Substitutions in a nanobody directed at the toxin RelE

The target was RelE from Bacteroidota, the mRNA-degrading endonuclease of a RelBE toxin-antitoxin system. The site was a largely helical surface that mixed hydrophobic side chains with many acidic ones.

Target sequence: MKVDFLAKFDKDVDNILDKSILEDIADVIETVELAENITELKNIKKLVGFKNAYRIKIGKYRIGFFFENQTVEFARVVHRKDIYKIFP

Starting nanobody sequence: QVQLVETGGGLVQPGGSLRLSCTASGYTIILYASNWVRQAPGKGLEWLSGISGIGGKTYYVDSVKGRFTISRDNAKNTLYLQMNSLQPDDTAVYFCARPRTVRSRGNLDYWGQGTQVTVSS

Modelled complex:
């Protein structure tokens, strides 16, 4: 699938110092880049009440993204305690 | 949309230095490998240097080792090439490029427009 990144996602990544979390984020992104549709993704949850908003779990972190027209737009990546405050 | 924009080229005398910049937009530079490639007049593409995504490991072709230094500023989403001890045969258009996927090491799929470097008296 096509992959895009919001500026806030870039800032969130810059704040992550743990290399193992960064490697896990990279693995999720490559899985999305190689996948043909969203149903191939694991640990995914569609957010009720929001248009095309999803979360993926990676350990204690959460990736929030929007999906439309075969494009995944990565919006946020933060600790699970913070995601509900800022995403969507 | 992924975009790469090179700046910092120009005319320099032999033995001089230039610093090239490549500003990335539409993606996070820390996650993808980044590369510098040049094309001299009438020649093919020559890969010069790369930096891995995570881990930031650097690589150089032998002809530029010790003279060129690749680096990046993740906060500015910008790749750099510091070029020292420039000689006339370094005259080329310099491009930054990246592969399609975060783990790819092979083909370079996204390219900037290039910036001209000319080394002459």
């Amino acid at each position: 699938m096509k992959v895009d990144f919001l500026a806030k996602f870039d800032k969130d990544v810059d704040n992550i110092l743990d290399k193992s979390i960064l490697e896990d984020i990279a693995d999720v992104i490559e899985t999305v880049e190689l996948a043909e549709n969203i149903t191939e993704l694991k640990n995914i949850k569609k957010l009720v009440g929001f248009k095309n908003a999803y979360r993926i779990k990676i350990g204690k972190y959460r990736i929030g993204f929007f999906f439309e027209n075969q494009t995944v737009e990565f919006a946020r990546v933060v600790h699970r305690k913070d995601i509900y405050k800022i995403f969507p | 949309q992924v975009q790469l924009v090179e700046t910092g080229g120009g005319l320099v005398q032999p033995g001089g230095s230039l610093r090239l910049s490549c500003t990335a937009s539409g993606y996070t530079i820390i996650l993808y490998a980044s590369n510098w490639v040049r094309q001299a007049p009438g020649k093919g593409l020559e890969w010069l240097s790369g930096i891995s995504g995570i881990g930031g490991k650097t690589y150089y072709v032998d002809s530029v080792k010790g003279r060129f230094t690749i680096s990046r500023d993740n906060a500015k989403n910008t790749l750099y090439l510091q070029m020292n001890s420039l000689q006339p045969d370094d005259t080329a258009v310099y491009f930054c490029a990246r592969p399609r996927t975060v783990r790819s090491r092979g083909n370079l799929d996204y390219w900037g427009q290039g910036t001209q470097v000319t080394v002459s008296s």

Residues are numbered sequentially along each chain, without an antibody numbering scheme. Every structure here, and every gain, loss or lack of change, was computed rather than measured.

In the starting model, CDR1 of the nanobody rested Y27 and Y32 on target F5, T28 on target D10 and L31 on target V13, while Y32 also hydrogen-bonded to target E33. In CDR2, I54 lay against target K19, L22 and E23. CDR3 placed T101, V102 and R103 along the target helix between E23 and E33. This design served as the first lead.

Variant 1. T28P, in CDR1, scored far above the starting design. Threonine had rested only on target D10, whereas proline kept that contact and also reached target F5. Its ring probably offered a better nonpolar surface to the phenylalanine, and may have steadied the loop as well. The variant became the current lead.

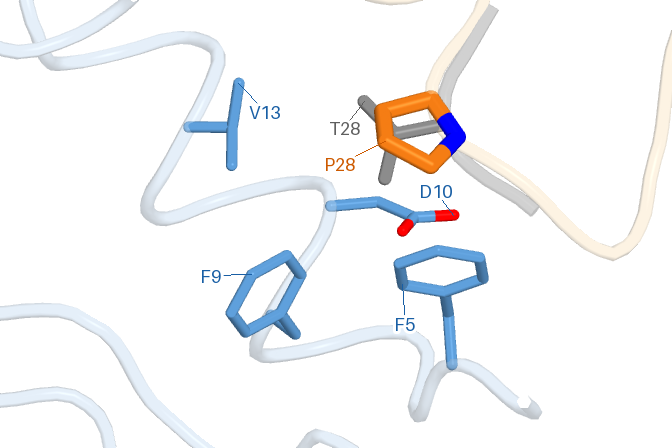
T28P is shown with target F5, F9, D10 and V13, with the old side chain in gray, the new one in orange and target residues in blue. Throughout, dashed lines are the polar contacts of just the one model drawn; the description keeps to bonds found in a majority of the models.

Variant 2. G26A/Y32T, both in CDR1, was predicted to be severely damaging. In the lead, G26 only grazed target F5, but Y32 lay against F5 and hydrogen-bonded to target E33. The variant could not be placed reliably on the target. Threonine is probably too short to span those two partners as tyrosine did, although losing the flexible glycine may also have mattered.

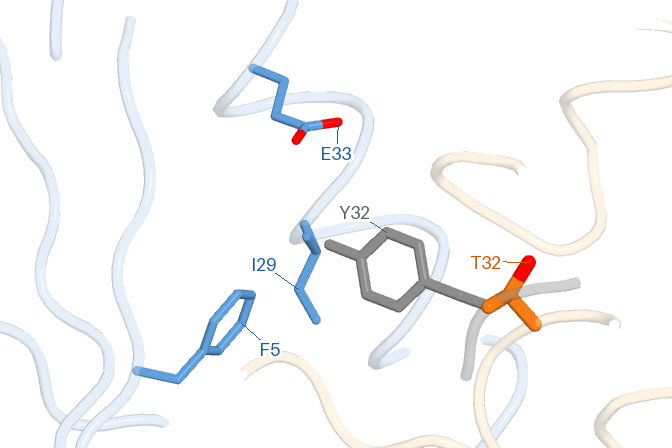
Y32T is shown with target F5, I29 and E33.

Variant 3. With P28A/I30L in CDR1, predicted binding was greatly reduced. The pair removed the proline ring that met target F5 and D10, and reshaped a side chain that lightly brushed target V13, D14 and L22. No dependable binding geometry emerged. Loss of the proline contacts was a plausible cause, but it could not be separated from the effect of I30L.

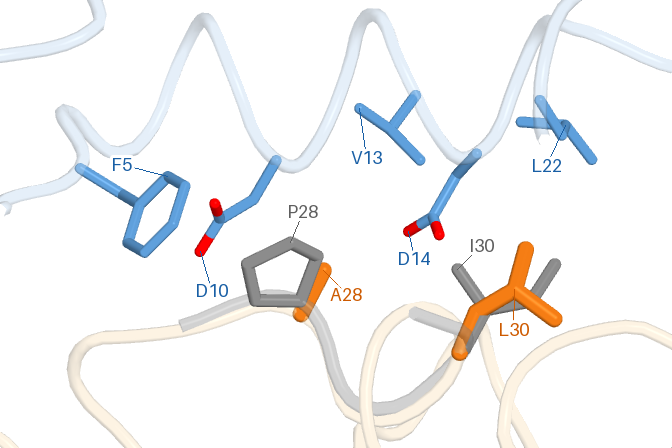
P28A/I30L is laid onto the earlier design's pose, beside target F5, D10, V13, D14 and L22.

Variant 4. S52R/S104G, in CDR2 and CDR3, was predicted to be advantageous. Neither serine nor arginine at position 52 held a lasting contact with the target, and glycine gave up the faint contact of S104 with target E30. Elsewhere, binder L31 gained packing against target L22. Added positive charge near an acidic surface, or a more adaptable CDR3 backbone, might have helped, but neither substitution was tested alone. Both were carried into the new lead.

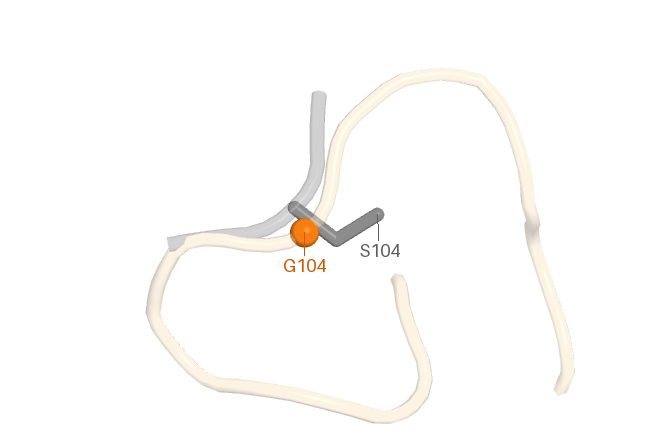
S104G is shown with no target residue close enough to be drawn.

Variant 5. L108F, in CDR3, left predicted binding essentially unchanged. Neither leucine nor phenylalanine engaged the target consistently, so the larger ring apparently had nothing to add. The current lead kept L108.

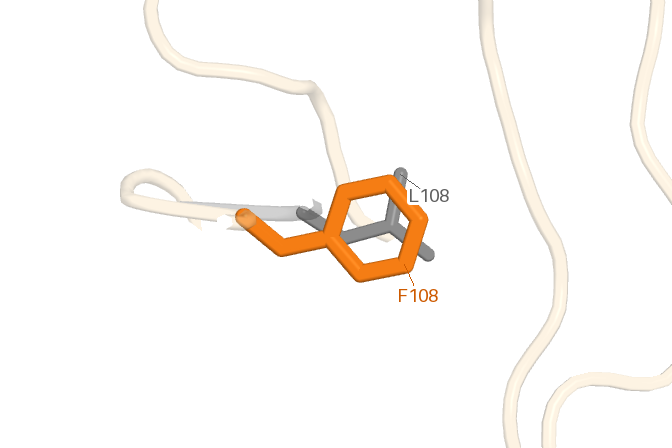
L108F is shown with no target residue near enough to appear.

Variant 6. G26I/P28A, in CDR1, scored far below the current lead. Binder G26 had skimmed target F5 and D10, while P28 was nestled against target F5, F9, D10 and V13 in this lead. The variant had no trustworthy bound model. A branched side chain in place of glycine could have distorted the loop, and alanine offers less surface than proline. As in variant 3, P28A had a companion, so its own share was uncertain.

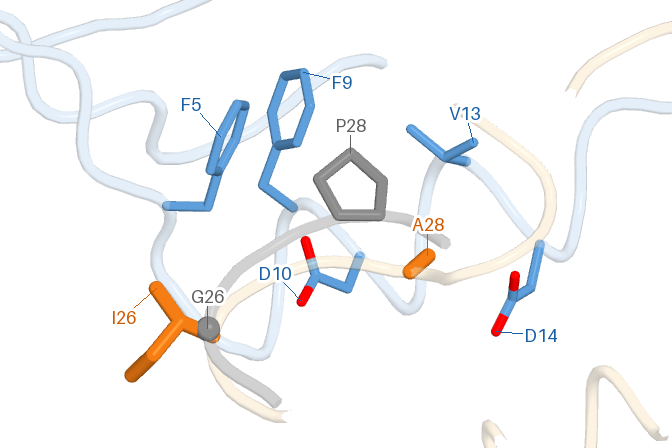
G26I/P28A is laid onto the earlier design's pose, with target F5, F9, D10, V13 and D14.

Variant 7. With T101R/V102L in CDR3, the modelled interface deteriorated sharply. Arginine kept the threonine's contact with target E33 and extended to L34. Leucine retained packing on target A26 and I29 and the backbone hydrogen bond to E33, but lost the valine's contact with E30. Binder R103 gained a salt bridge to target E30, while binder L31 left target L22. Leucine may have fitted the helix less well than compact valine, although the pair did not isolate that effect.

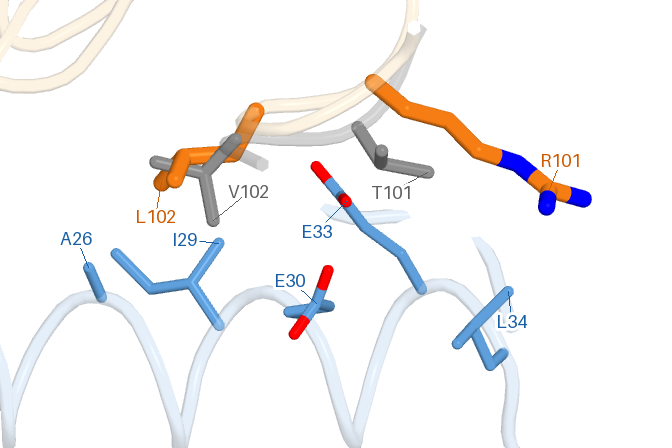
T101R/V102L is shown with target A26, I29, E30, E33 and L34.

Variant 8. I54Y/T101Y, in CDR2 and CDR3, was predicted to be highly damaging. Isoleucine had packed against target K19, L22 and E23, whereas Y54 made only glancing contact with L22 and E23. Y101 still rested on target E33, and binder L31 lost its contact with target L22. The weaker packing suggested that tyrosine was too bulky for position 54, though a cost at position 101 could not be excluded.

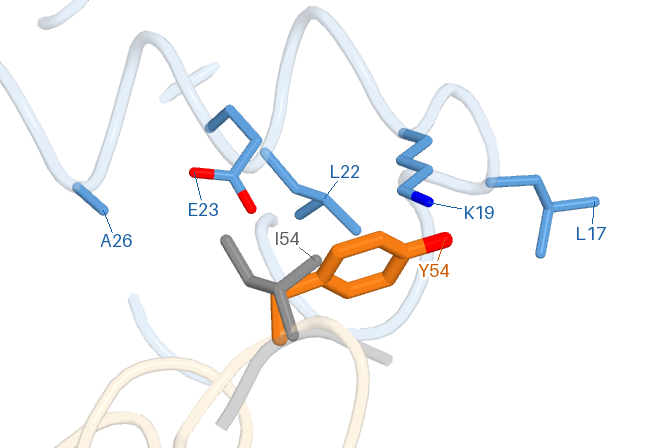
I54Y is shown with target L17, K19, L22, E23 and A26.

Variant 9. P28I/R103A, in CDR1 and CDR3, greatly reduced predicted binding. Binder R103 had formed salt bridges with target E23 and D27, hydrogen-bonded to the backbone of E23 and lain against E30. An alanine side chain can supply neither the charge nor the reach for this. The proline beside target F5 was replaced too, and the variant's position on the target was uncertain, so either loss or both could have been responsible.

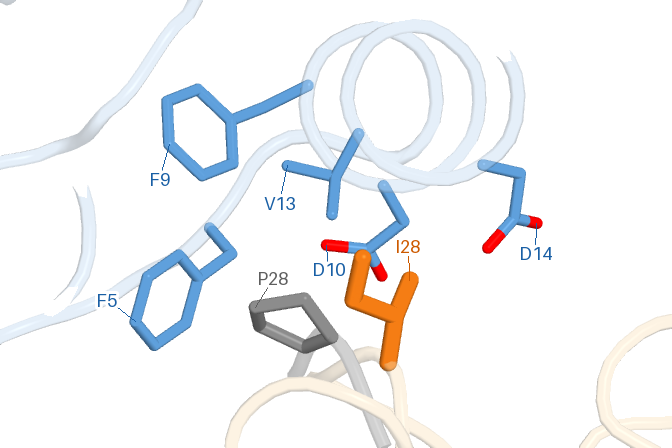
P28I is laid onto the earlier design's pose, near target F5, F9, D10, V13 and D14.

Variant 10. G55D/R105T, in CDR2 and CDR3, scored above the current lead. G55 had been in marginal contact with target K19, but aspartate made no persistent contact, and neither residue at position 105 did so. Binder L31 also lost its packing on target L22. The contacts did not explain the gain. Both substitutions were carried forward in the new lead.

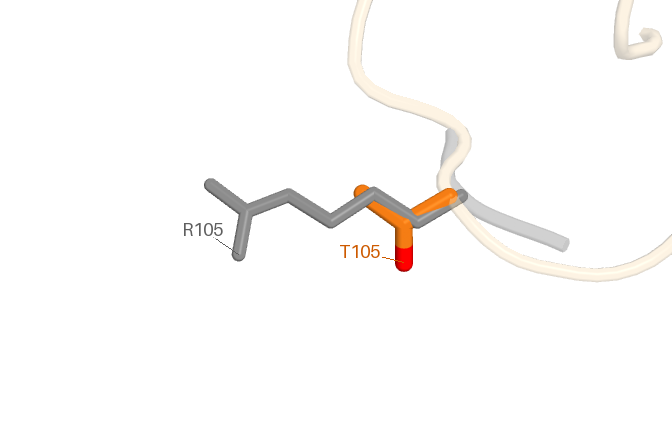
R105T is shown with no target residue within drawing distance.

Variant 11. I54V, in CDR2, was predicted to be tolerated. Valine, one carbon smaller and similarly branched, covered the same target residues, K19, L22 and E23. Elsewhere, binder Y32 gained packing on target E33 and the R103 backbone hydrogen-bonded to target E30, while binder L31 and V102 lost contact with target V13 and E30, respectively. Either branched side chain seemed adequate, and the lead retained isoleucine.

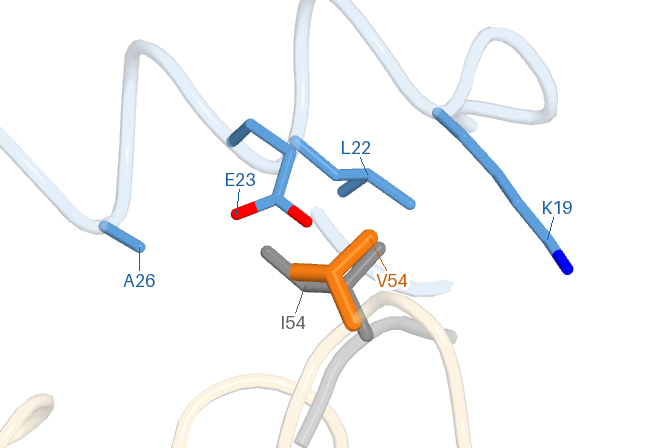
I54V is shown with target K19, L22, E23 and A26.

Variant 12. L31F, in CDR1, scored about level with the current lead. Leucine had rested on target V13 alone, whereas phenylalanine also reached L22, I25, A26 and I29. Binder R103 gained a salt bridge to target E30 but lost its hydrogen bond to the E23 backbone, and binder V102 lost contact with E30. These CDR3 shifts may have offset the broader hydrophobic contact. The substitution was not kept.

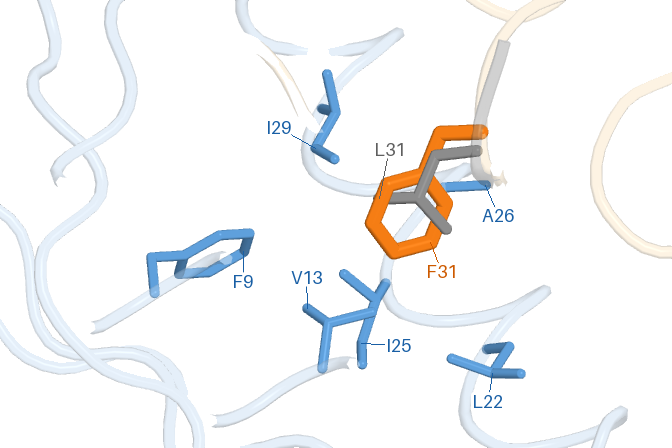
L31F is shown with target F9, V13, L22, I25, A26 and I29.

Variant 13. With P28N/I54V, in CDR1 and CDR2, predicted binding was about the same. Asparagine gave up the proline's contact with target F5 but stayed against D10 and V13, adding hydrogen bonds to D10 and D14. Valine again preserved the contacts of I54. The binder's R103 backbone gained a hydrogen bond to target E30, while binder D55 came near target E23, a potentially repulsive pairing. The lead stayed as it was.

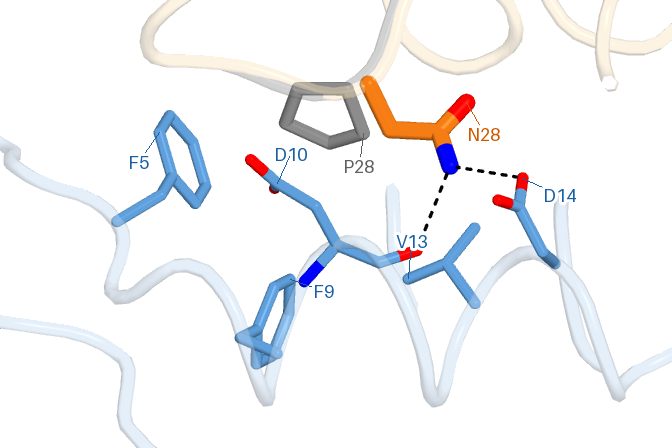
P28N is shown with target F5, F9, D10, V13 and D14.

Variant 14. I54V/R100E, in CDR2 and CDR3, was predicted to be damaging. Valine held its usual contacts, but the hydrogen bond from R100 to the backbone of target E33 gave way to a tenuous contact. Binder P28 gained target F9 and R103 formed a salt bridge to target E30, while binder L31 and V102 lost target V13 and E30. Because I54V alone had been tolerated, R100E was the likely cause: it removed a hydrogen-bond donor and put negative charge beside an acidic helix.

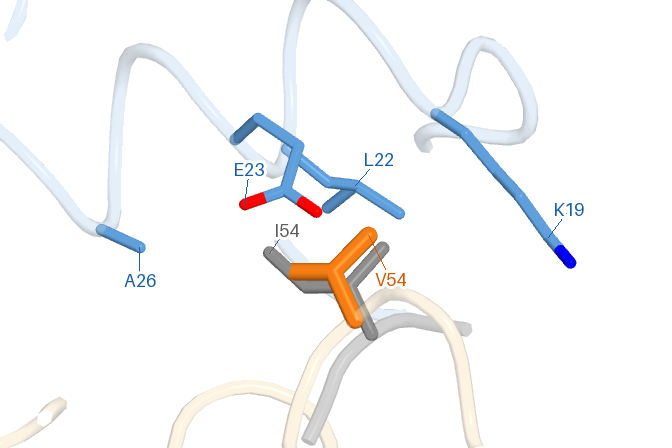
I54V is shown beside target K19, L22, E23 and A26.

Variant 15. V102L, in CDR3, scored below the current lead. Like valine, leucine met target A26, I29 and E30 and made a backbone hydrogen bond to E33. Its neighbour R103, however, exchanged the hydrogen bond to the target E23 backbone for a salt bridge to E30. The longer side chain probably altered how the loop sat on the helix, even though its own partners stayed the same.

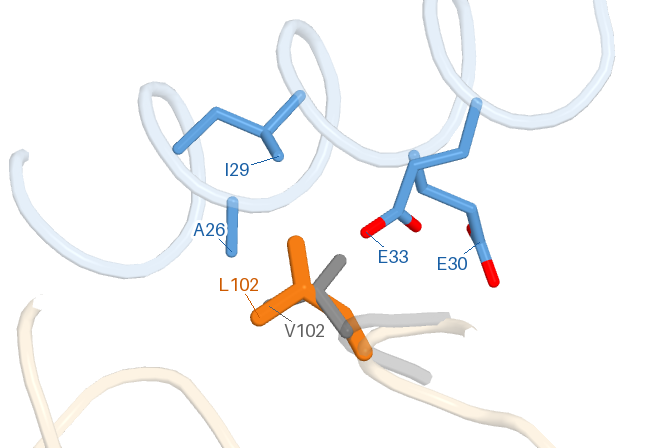
V102L is shown with target A26, I29, E30 and E33.

Variant 16. P28N alone, in CDR1, was predicted to be tolerated. Contact with target F5 was lost, while packing on D10 and V13 remained. The asparagine's backbone hydrogen-bonded to target D10, and its side chain bonded to the D10 backbone and to D14. These polar contacts appeared to compensate for the proline ring without surpassing it, and the lead kept P28.

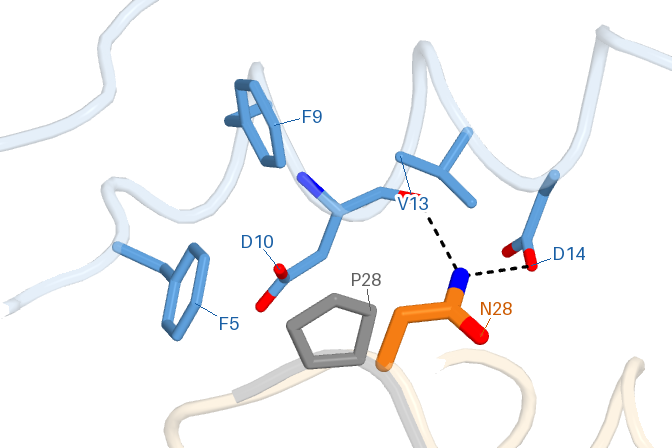
P28N is shown among target F5, F9, D10, V13 and D14.

Variant 17. With V102M in CDR3, the modelled interface deteriorated severely. Methionine kept contact with target A26 and I29 and the backbone hydrogen bond to E33, but no longer lay against E30. Binder Y32 gained packing on target E33. The contact changes were small for so large an effect, but together with V102L they suggested that this spot suited a short, branched side chain better than a longer one.

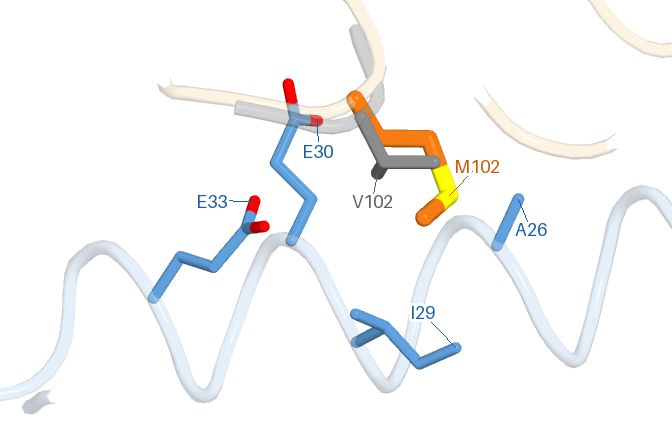
V102M is shown with target A26, I29, E30 and E33.

Variant 18. R100E/V102R, both in CDR3, scored far below the current lead. E100 again lacked the hydrogen bond to the target E33 backbone. R102 formed salt bridges with target E23 and D27 and still met A26 and E30, but lost I29 and the backbone hydrogen bond to E33. Binder R103 traded its bonds to target E23 for bonds to E30, and binder Y32 gained packing on target E33. The new arginine seemed to compete with R103 while giving up the valine's hydrophobic fit, probably adding to the cost of R100E.

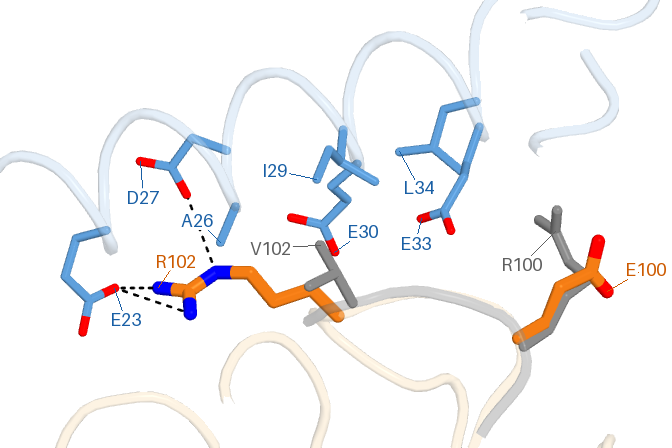
R100E/V102R is shown with target E23, A26, D27, I29, E30, E33 and L34.

The best design overall was variant 10, which carried T28P/S52R/G55D/S104G/R105T. It scored far above the starting nanobody, and its interface was modelled with confidence.

Final sequence: QVQLVETGGGLVQPGGSLRLSCTASGYPIILYASNWVRQAPGKGLEWLSGIRGIDGKTYYVDSVKGRFTISRDNAKNTLYLQMNSLQPDDTAVYFCARPRTVRGTGNLDYWGQGTQVTVSS

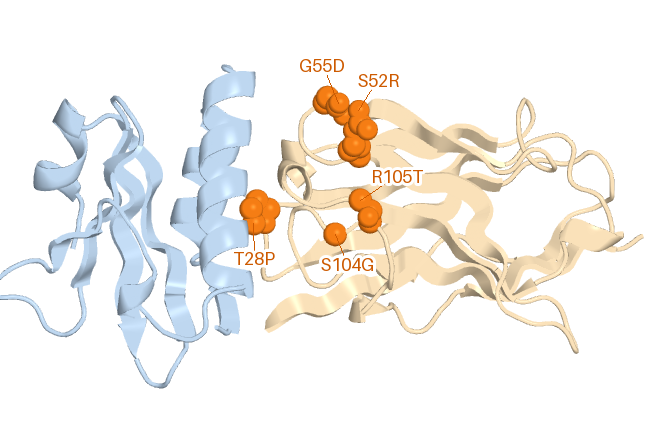
The whole final complex is shown with the target in pale blue, the binder in pale orange and the side chains that differ from the start as orange spheres.

Against this target, the predictions favored a CDR1 that covered target F5, D10 and V13, with Y27 and Y32 on the phenylalanine and Y32 also bonded to target E33. Binder position 28 did best with proline or a hydrogen-bonding asparagine, and position 31 accepted leucine or phenylalanine. In CDR2, position 54 suited isoleucine or valine against target K19, L22 and E23. In CDR3, the models favored a small, branched valine at 102 against target A26 and I29, with R100 bonded to the target E33 backbone and R103 paired with target E23 and D27. The pairs S52R/S104G and G55D/R105T improved predicted binding without stable contacts of their own.

The predictions disfavored longer side chains at binder position 102 and, most likely, an acidic residue at 100. Replacing binder G26, Y32 or R103, or placing alanine or isoleucine at 28 or tyrosine at 54, also looked risky, although that evidence came only from paired substitutions. Extra contacts were not enough in themselves: the models favored compact side chains at the closely fitting positions, with arginines facing the target's acidic helix.